Designing a nanobody against Csx16

A leucine in a loop of Csx16, a CRISPR-associated protein from Thiomicrospira, sits where all three binding loops (CDRs) of the starting nanobody meet. Every structure and binding effect described here is computed, not measured.

Target sequence: MSTYVVTRHKGALDWLTQEGFLFDAHIAHLDISSLVAGDVVVGNLPIPMVAELTNKQVRYWHLAFDVPFELRGQELTAAQLRTLGISLKSYCVTEVLNQ

Starting nanobody: QVQLQESGGGLVQAGGSLTLSCAVSGLTISRYAMGWFRQAPGKEREFVAAINHYIPQTYYTDSVKGRFTISRDNAKNTVFLQMNSLKPEDTAVYYCAAITRGSSNNEDWVSLVGYWGQGTQVTVSS

Here is the predicted structure of the unmutated complex.
């Protein structure tokens, strides 16, 4: 059972490090086929990938923060993200199948 | 002033059980990953168990999996280590720890600790 951080936001990774968050690896490209039930993923994954994690009983925690319009496109620091209310939120996603 | 005070150590026969407690003052344990480490005579301090603070995830070194359980009571600001099926190899000074730096690839977890307790001796006789 392992915890993986999957995010391209350097400020978010810095925030996790500064907060003393424990994880086994920070990985740039998630290979869902290598994950097993009970594993944990922390990051900013697209909805379809989160649905795949849910199907494999892999728990997902989303790095949640709101970016004001005037800050869009900027590389935000951990301090800025803390001001914007960065948090971890757990999600499960189920694809609604076509009838 | 941050203080981590362990208790519950002692002498126990192989196969026995002990519960270690760590009372914490000067910091709020729900804001930190908390852990237990141990040091046997003549050896380096090693990781035993940890509990994350943002998610309900626990970690154990291989030699204690299935025998030891880490828990916390945030209301009492206290961390516990339940040790079952004790072996002579578990003999060590056990340290409570507050982890203040997040993990990064290939880092030793001892290096992530910002605050250490004073230690409590656990001795397991054969």
């Amino acid at each position: 059972m392992s915890t993986y951080v999957v995010t391209r936001h350097k400020g978010a990774l810095d925030w996790l490090t500064q907060e003393g968050f424990l994880f086994d690896a920070h990985i740039a490209h998630l290979d869902i086929s290598s994950l097993v039930a009970g594993d944990v993923v922390v990051g900013n994954l697209p909805i379809p990938m989160v649905a795949e994690l849910t199907n494999k009983q892999v728990r997902y925690w989303h790095l949640a923060f709101d970016v004001p319009f005037e800050l869009r496109g900027q590389e935000l620091t951990a301090a800025q993200l803390r001001t914007l209310g960065i948090s971890l939120k757990s999600y499960c996603v189920t694809e609604v199948l076509n009838q | 002033q941050v203080q981590l005070q362990e208790s519950g150590g002692g002498l126990v026969q192989a196969g026995g059980s002990l519960t270690l407690s760590c009372a914490v003052s000067g910091l709020t344990i729900s804001r930190y990953a908390m852990g237990w480490f141990r040091q046997a005579p003549g050896k380096e301090r090693e990781f035993v168990a940890a509990i994350n603070h943002y998610i309900p995830q626990t970690y154990y070194t291989d030699s204690v999996k299935g025998r030891f359980t880490i828990s916390r009571d945030n209301a009492k600001n206290t961390v516990f280590l339940q040790m079952n099926s004790l072996k002579p190899e578990d003999t060590a000074v056990y340290y409570c720890a507050a982890i203040t730096r997040g993990s990064s690839n290939n880092e030793d977890w001892v290096s992530l600790v910002g605050y250490w307790g004073q230690g409590t001796q656990v001795t397991v006789s054969s």

That leucine is target Leu22. Near it lie the target's aromatic Trp15, Phe21, Phe23 and Trp61, and its acidic Glu19 and Asp24. Numbering runs sequentially along each chain, without an antibody scheme. Residues belong to the nanobody unless marked as the target's, and each variant is built on, and compared with, the best design so far.

Q: What does Arg31→Ala + Tyr54→Asn + Tyr59→Arg do?

A: Predicted binding is weaker, and the nanobody cannot be placed reliably. Arg31 has no steady contact to lose, but in CDR2, Tyr54 lies against target Trp15, Glu19, Phe21 and Leu88, and Tyr59 against target Leu22. Losing those rings is a plausible cause.

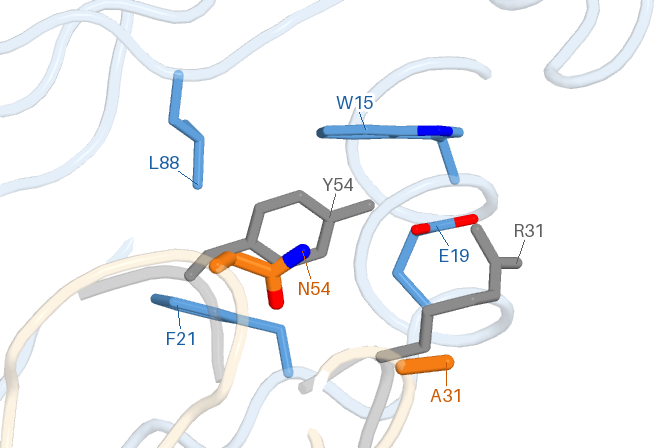
Tyr54→Asn and Arg31→Ala, with old side chains in gray, new ones in orange, and target Trp15, Glu19, Phe21 and Leu88 in blue. Throughout, dashed lines are the polar contacts of just the one model drawn; the text follows the consensus of the predictions, so the two can differ.

Q: How about His53→Gly?

A: Predicted binding is essentially unchanged, so the starting design stays. His53 hydrogen-bonds to the backbone of target Glu19, whereas glycine only grazes target Phe21. The histidine seems to offer little net benefit.

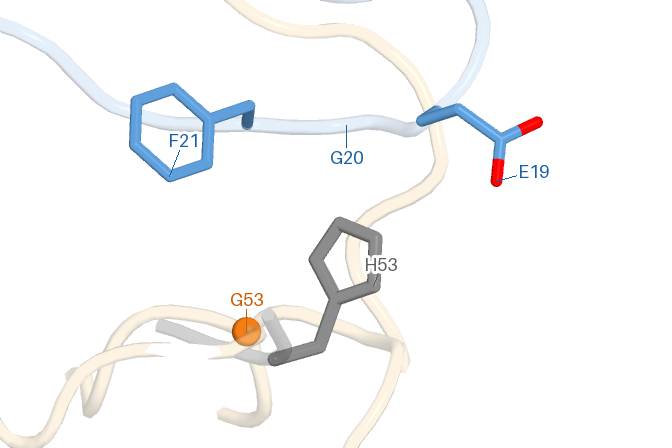
His53→Gly with target Glu19, Gly20 and Phe21.

Q: What comes of Gln57→Asn + Ser104→Thr + Asn106→Leu?

A: Predicted binding is stronger, and all three edits carry forward. The shorter Asn57 trades contact with target Met1 for a hydrogen bond to target Thr3. In CDR3, Thr104 meets target Leu13 and Leu106 rests on target Phe23, where their predecessors make little or no contact. Any of these could contribute.

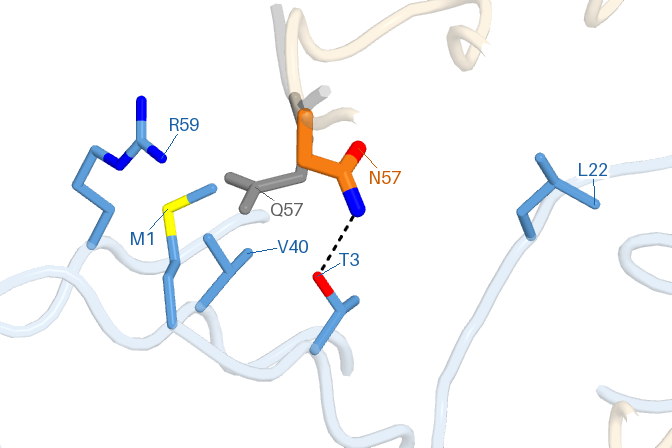
Gln57→Asn with target Met1, Thr3 and Leu22.

Q: What happens with Trp109→Ser?

A: The edit is expected to hurt. This CDR3 tryptophan leans on target Leu22, while serine finds no steady partner, probably leaving the leucine less covered. Tyr59 also loses its hold on target Asp24.

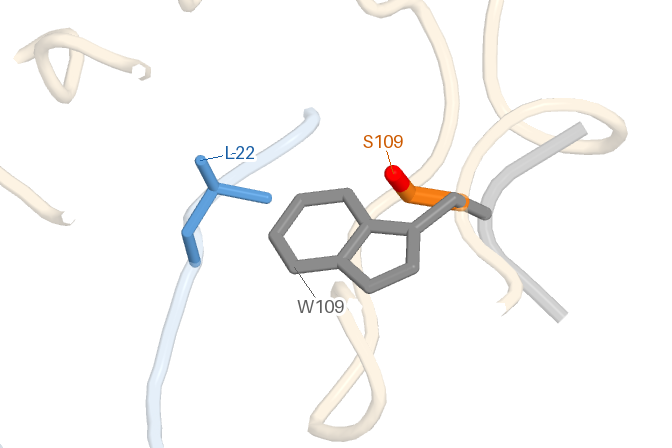
Trp109→Ser with target Leu22.

Q: And Asn52→Arg + Gly102→Met + Leu106→Ile?

A: Predicted binding is much weaker, with no dependable model of the complex. Asn52 hydrogen-bonds to the backbone of target Leu22, and Gly102 pairs backbone to backbone with target Thr17. Such close approaches may leave no room for long side chains.

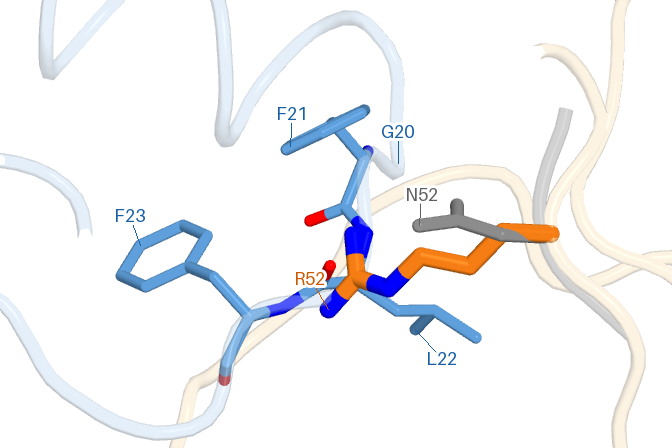
Asn52→Arg, overlaid on the earlier design's pose, with target Gly20, Phe21, Leu22 and Phe23.

Q: How does Ala33→Leu + Arg101→Thr + Leu106→Ser fare?

A: The predicted effect is strongly negative, and the binding geometry becomes uncertain. Ala33 in CDR1 already touches target Leu22, so a leucine may crowd it, while serine removes the hydrophobic group on target Phe23. Arg101 only skims target Thr17 and Gly20.

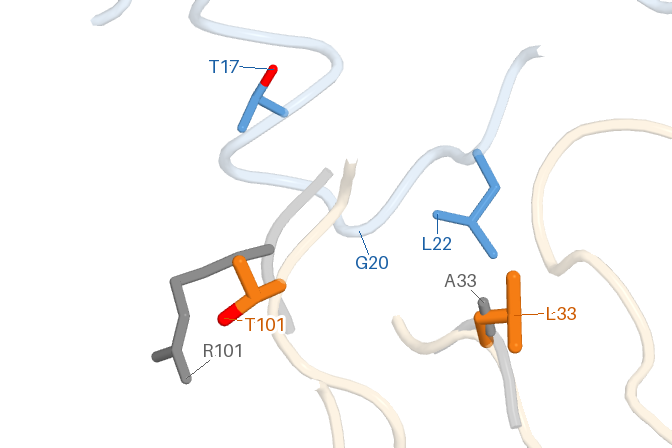
Ala33→Leu and Arg101→Thr with target Thr17, Gly20 and Leu22.

Q: What about Ile99→Ser + Gly102→Ser + Ser103→Gly?

A: These CDR3 edits are predicted to destabilize the complex greatly, and no convincing arrangement emerges. Ile99 is another partner of target Leu22, and serine is a poor hydrophobic substitute. Moving the glycine may also disturb the backbone bond to target Thr17.

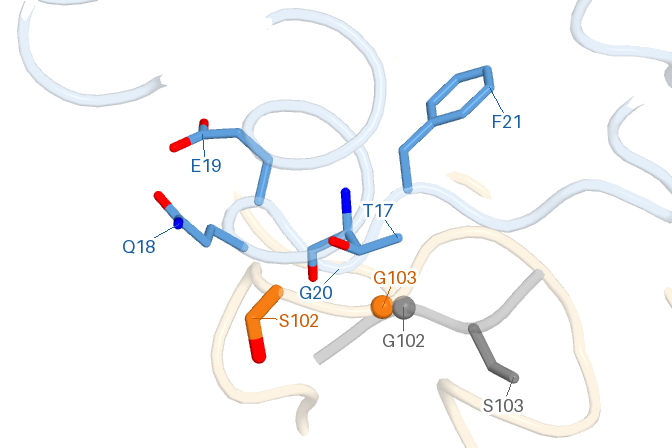
Gly102→Ser and Ser103→Gly, overlaid on the earlier design's pose, with target Thr17 through Phe21.

Q: What follows from Pro56→Ser + Tyr59→Ile + Ser103→His?

A: Predicted binding is sharply reduced, and the nanobody's placement is unclear. Pro56 and Ser103 hardly touch the target, whereas Tyr59 contacts target Leu22 and hydrogen-bonds to target Asp24. Isoleucine's side chain cannot make that bond, though altered loop shape could matter too.

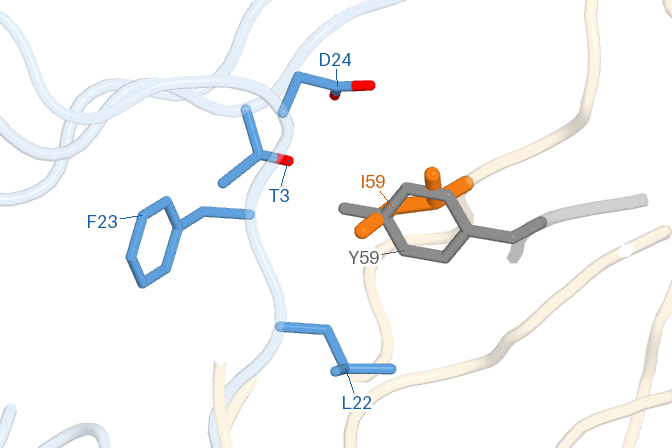
Tyr59→Ile with target Thr3, Leu22, Phe23 and Asp24.

Q: What does Leu106→Trp do?

A: The predicted effect is negative. Tryptophan reaches beyond target Phe23 to target Leu22 and Asp24, but Tyr59 loses its packing and hydrogen bond with that aspartate. The larger ring appears to gain contact at a neighbor's expense.

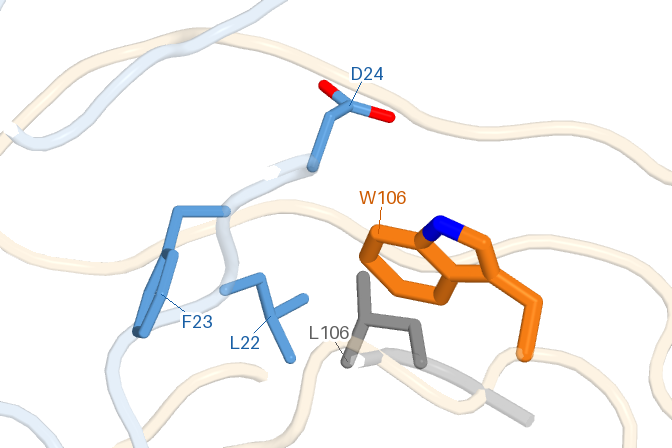
Leu106→Trp with target Leu22, Phe23 and Asp24.

Q: And Tyr59→Trp?

A: Predicted binding is improved, and the edit is kept. Like tyrosine, tryptophan touches target Leu22 and Asp24 and hydrogen-bonds to the latter, but it also reaches target Phe23. A broader ring that still donates a hydrogen bond seems to suit this partly oily, partly acidic patch.

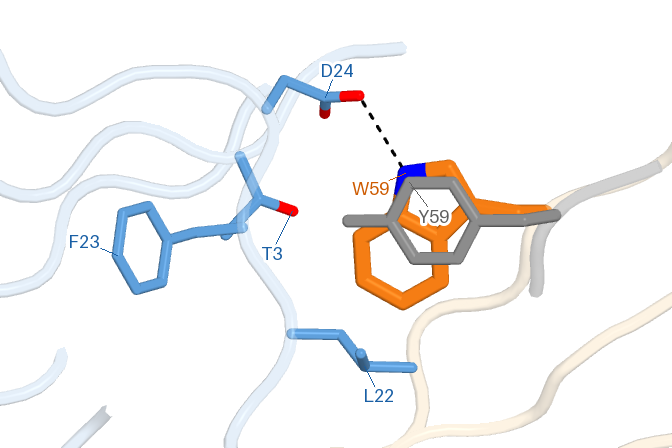
Tyr59→Trp with target Thr3, Leu22, Phe23 and Asp24.

Q: How does Tyr32→Arg + His53→Gly + Tyr54→Arg fare?

A: The combination is expected to help, and it becomes the best design so far. Arg54 stays against target Trp15 and Leu88 and replaces tyrosine's hydrogen bond to target Glu19 with a salt bridge. Unlike the unengaged Tyr32, Arg32 bonds to that glutamate's backbone, taking over from His53. Charge pairing may explain the gain, although neither arginine is tested alone. Meanwhile, Leu106 leaves target Phe23 and lies against target Asp24.

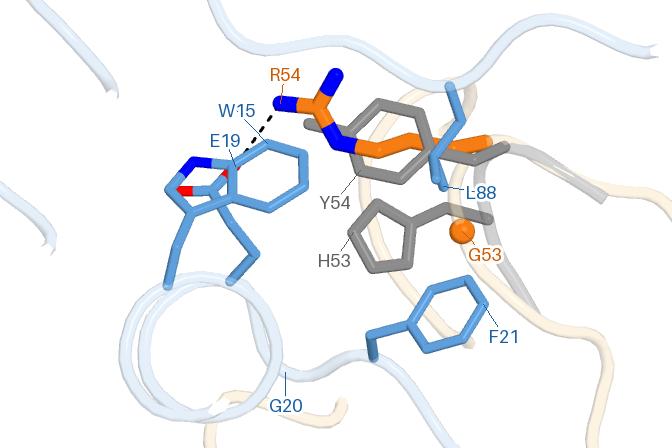
Tyr54→Arg and His53→Gly with target Trp15, Glu19, Phe21 and Leu88.

Q: What comes of Gly53→His + Pro56→Asp + Leu106→Pro?

A: Predicted binding is far weaker. His53 regains its bond to the backbone of target Glu19, but Asp56 gives up proline's contact with target Trp61, and Pro106 gives up leucine's with target Asp24. Arg54 also slips off target Leu88. The lost packing probably outweighs the recovered bond.

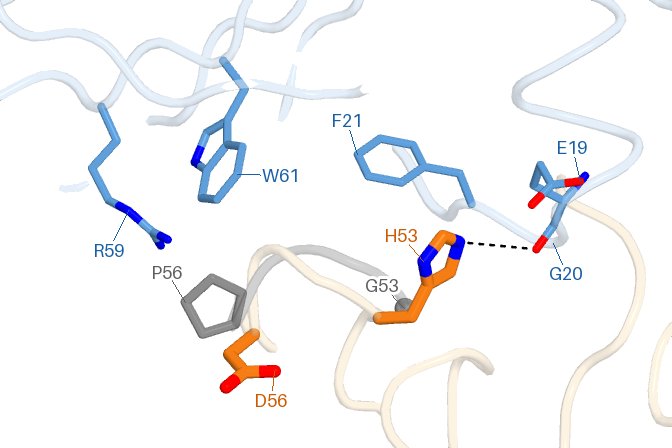
Gly53→His and Pro56→Asp with target Glu19, Phe21 and Trp61.

Q: What about Gly53→His + Thr104→Ser + Leu106→Pro?

A: This is expected to hurt badly. His53 again bonds to target Glu19, and Ser104 keeps threonine's current contact with target Phe23, but Pro106 scarcely reaches target Asp24. Proline may distort CDR3, though this variant and the previous one also share His53, so the cause remains open.

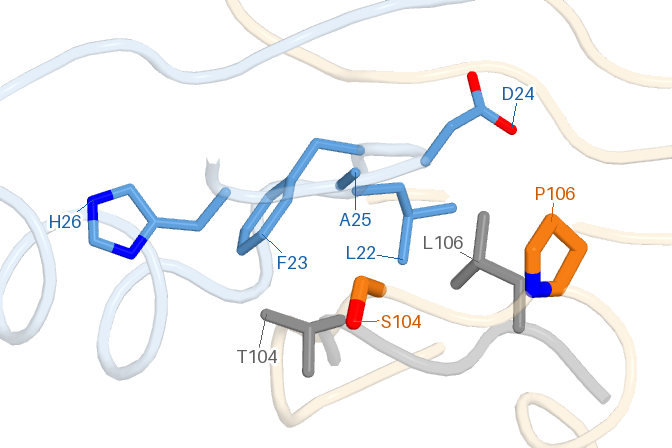
Thr104→Ser and Leu106→Pro with target Leu22 through His26.

Q: What happens with Pro56→Ile + Trp59→Tyr + Leu106→Asp?

A: Predicted binding is greatly reduced. Ile56 loses the contact with target Trp61, and Tyr59 hydrogen-bonds to the backbone of target Leu22 instead of to target Asp24. Asp106 makes no lasting contact, perhaps because that same aspartate repels it.

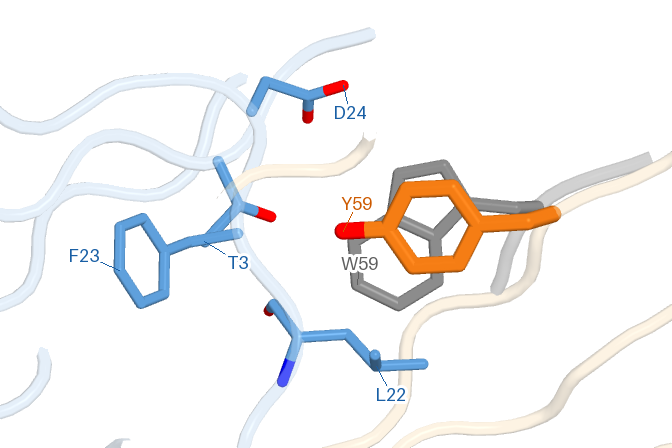
Trp59→Tyr with target Thr3, Leu22, Phe23 and Asp24.

Q: What does Ile55→Arg do?

A: It is predicted to destabilize the complex severely, leaving no trustworthy pose. Ile55 in CDR2 nestles against target Phe21 and Trp61, a hydrophobic spot that likely cannot accommodate a long, charged side chain.

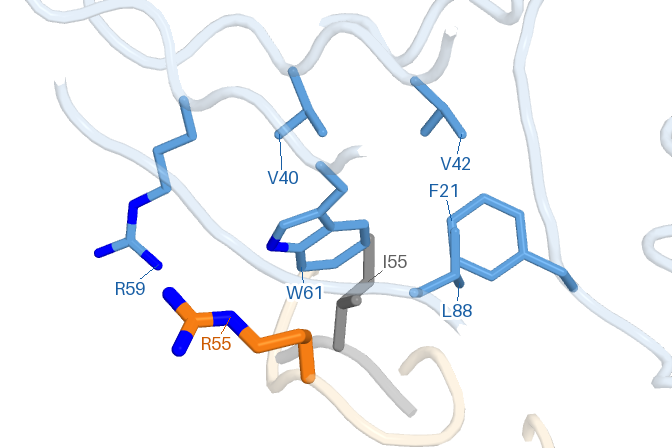
Ile55→Arg with target Phe21, Val40, Val42 and Trp61.

Q: How about Ala33→Phe?

A: The predicted effect is strongly negative, and the complex cannot be modelled with confidence. Alanine's methyl group sits against target Leu22. As the earlier variant containing Leu33 also suggests, there seems to be little space for more.

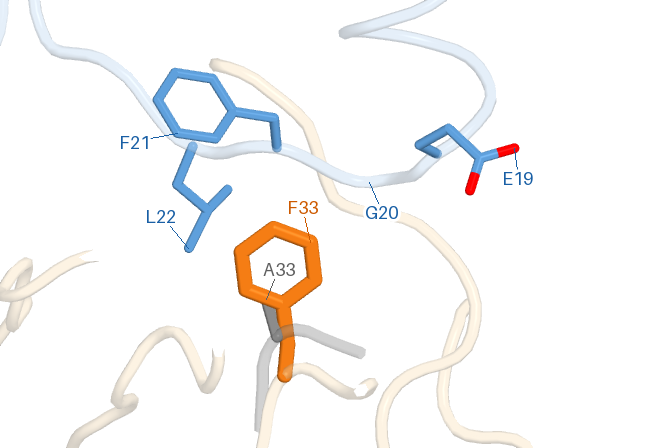
Ala33→Phe with target Glu19, Gly20, Phe21 and Leu22.

The best design overall carries Tyr32→Arg + His53→Gly + Tyr54→Arg + Gln57→Asn + Tyr59→Trp + Ser104→Thr + Asn106→Leu. Its predicted binding is far stronger than the starting nanobody's, and its interface is modelled with confidence.

Final nanobody: QVQLQESGGGLVQAGGSLTLSCAVSGLTISRRAMGWFRQAPGKEREFVAAINGRIPNTWYTDSVKGRFTISRDNAKNTVFLQMNSLKPEDTAVYYCAAITRGSTNLEDWVSLVGYWGQGTQVTVSS

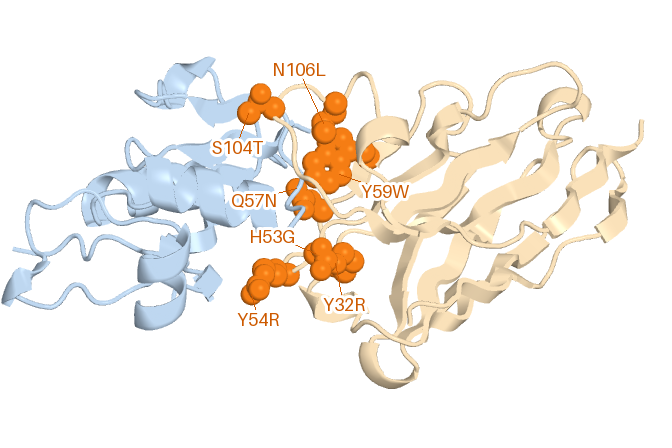
The final complex, with the target in pale blue, the nanobody in pale orange, and side chains that differ from the start as orange spheres.

The predictions favor a binder that surrounds target Leu22 with a small Ala33 and hydrophobic Trp59, Ile99 and Trp109. Beside this cluster, they favor nonpolar Ile55 against target Phe21 and Trp61, and a broad aromatic donor at position 59 for target Asp24. Single edits support the choices at positions 33, 55, 59 and 109.

The other preferences rest mainly on combined edits. They include Arg32 and Arg54 around target Glu19, Pro56 on target Trp61, Asn57 at target Thr3, and medium-sized Thr104 and Leu106 along target Phe23 and Asp24. Compact Asn52 and Gly102 supply hydrogen bonds to the target's backbone. The predictions argue against bulk at position 33, arginine at 55 and a small polar residue at 109, and against enlarging residue 106 until it competes with residue 59.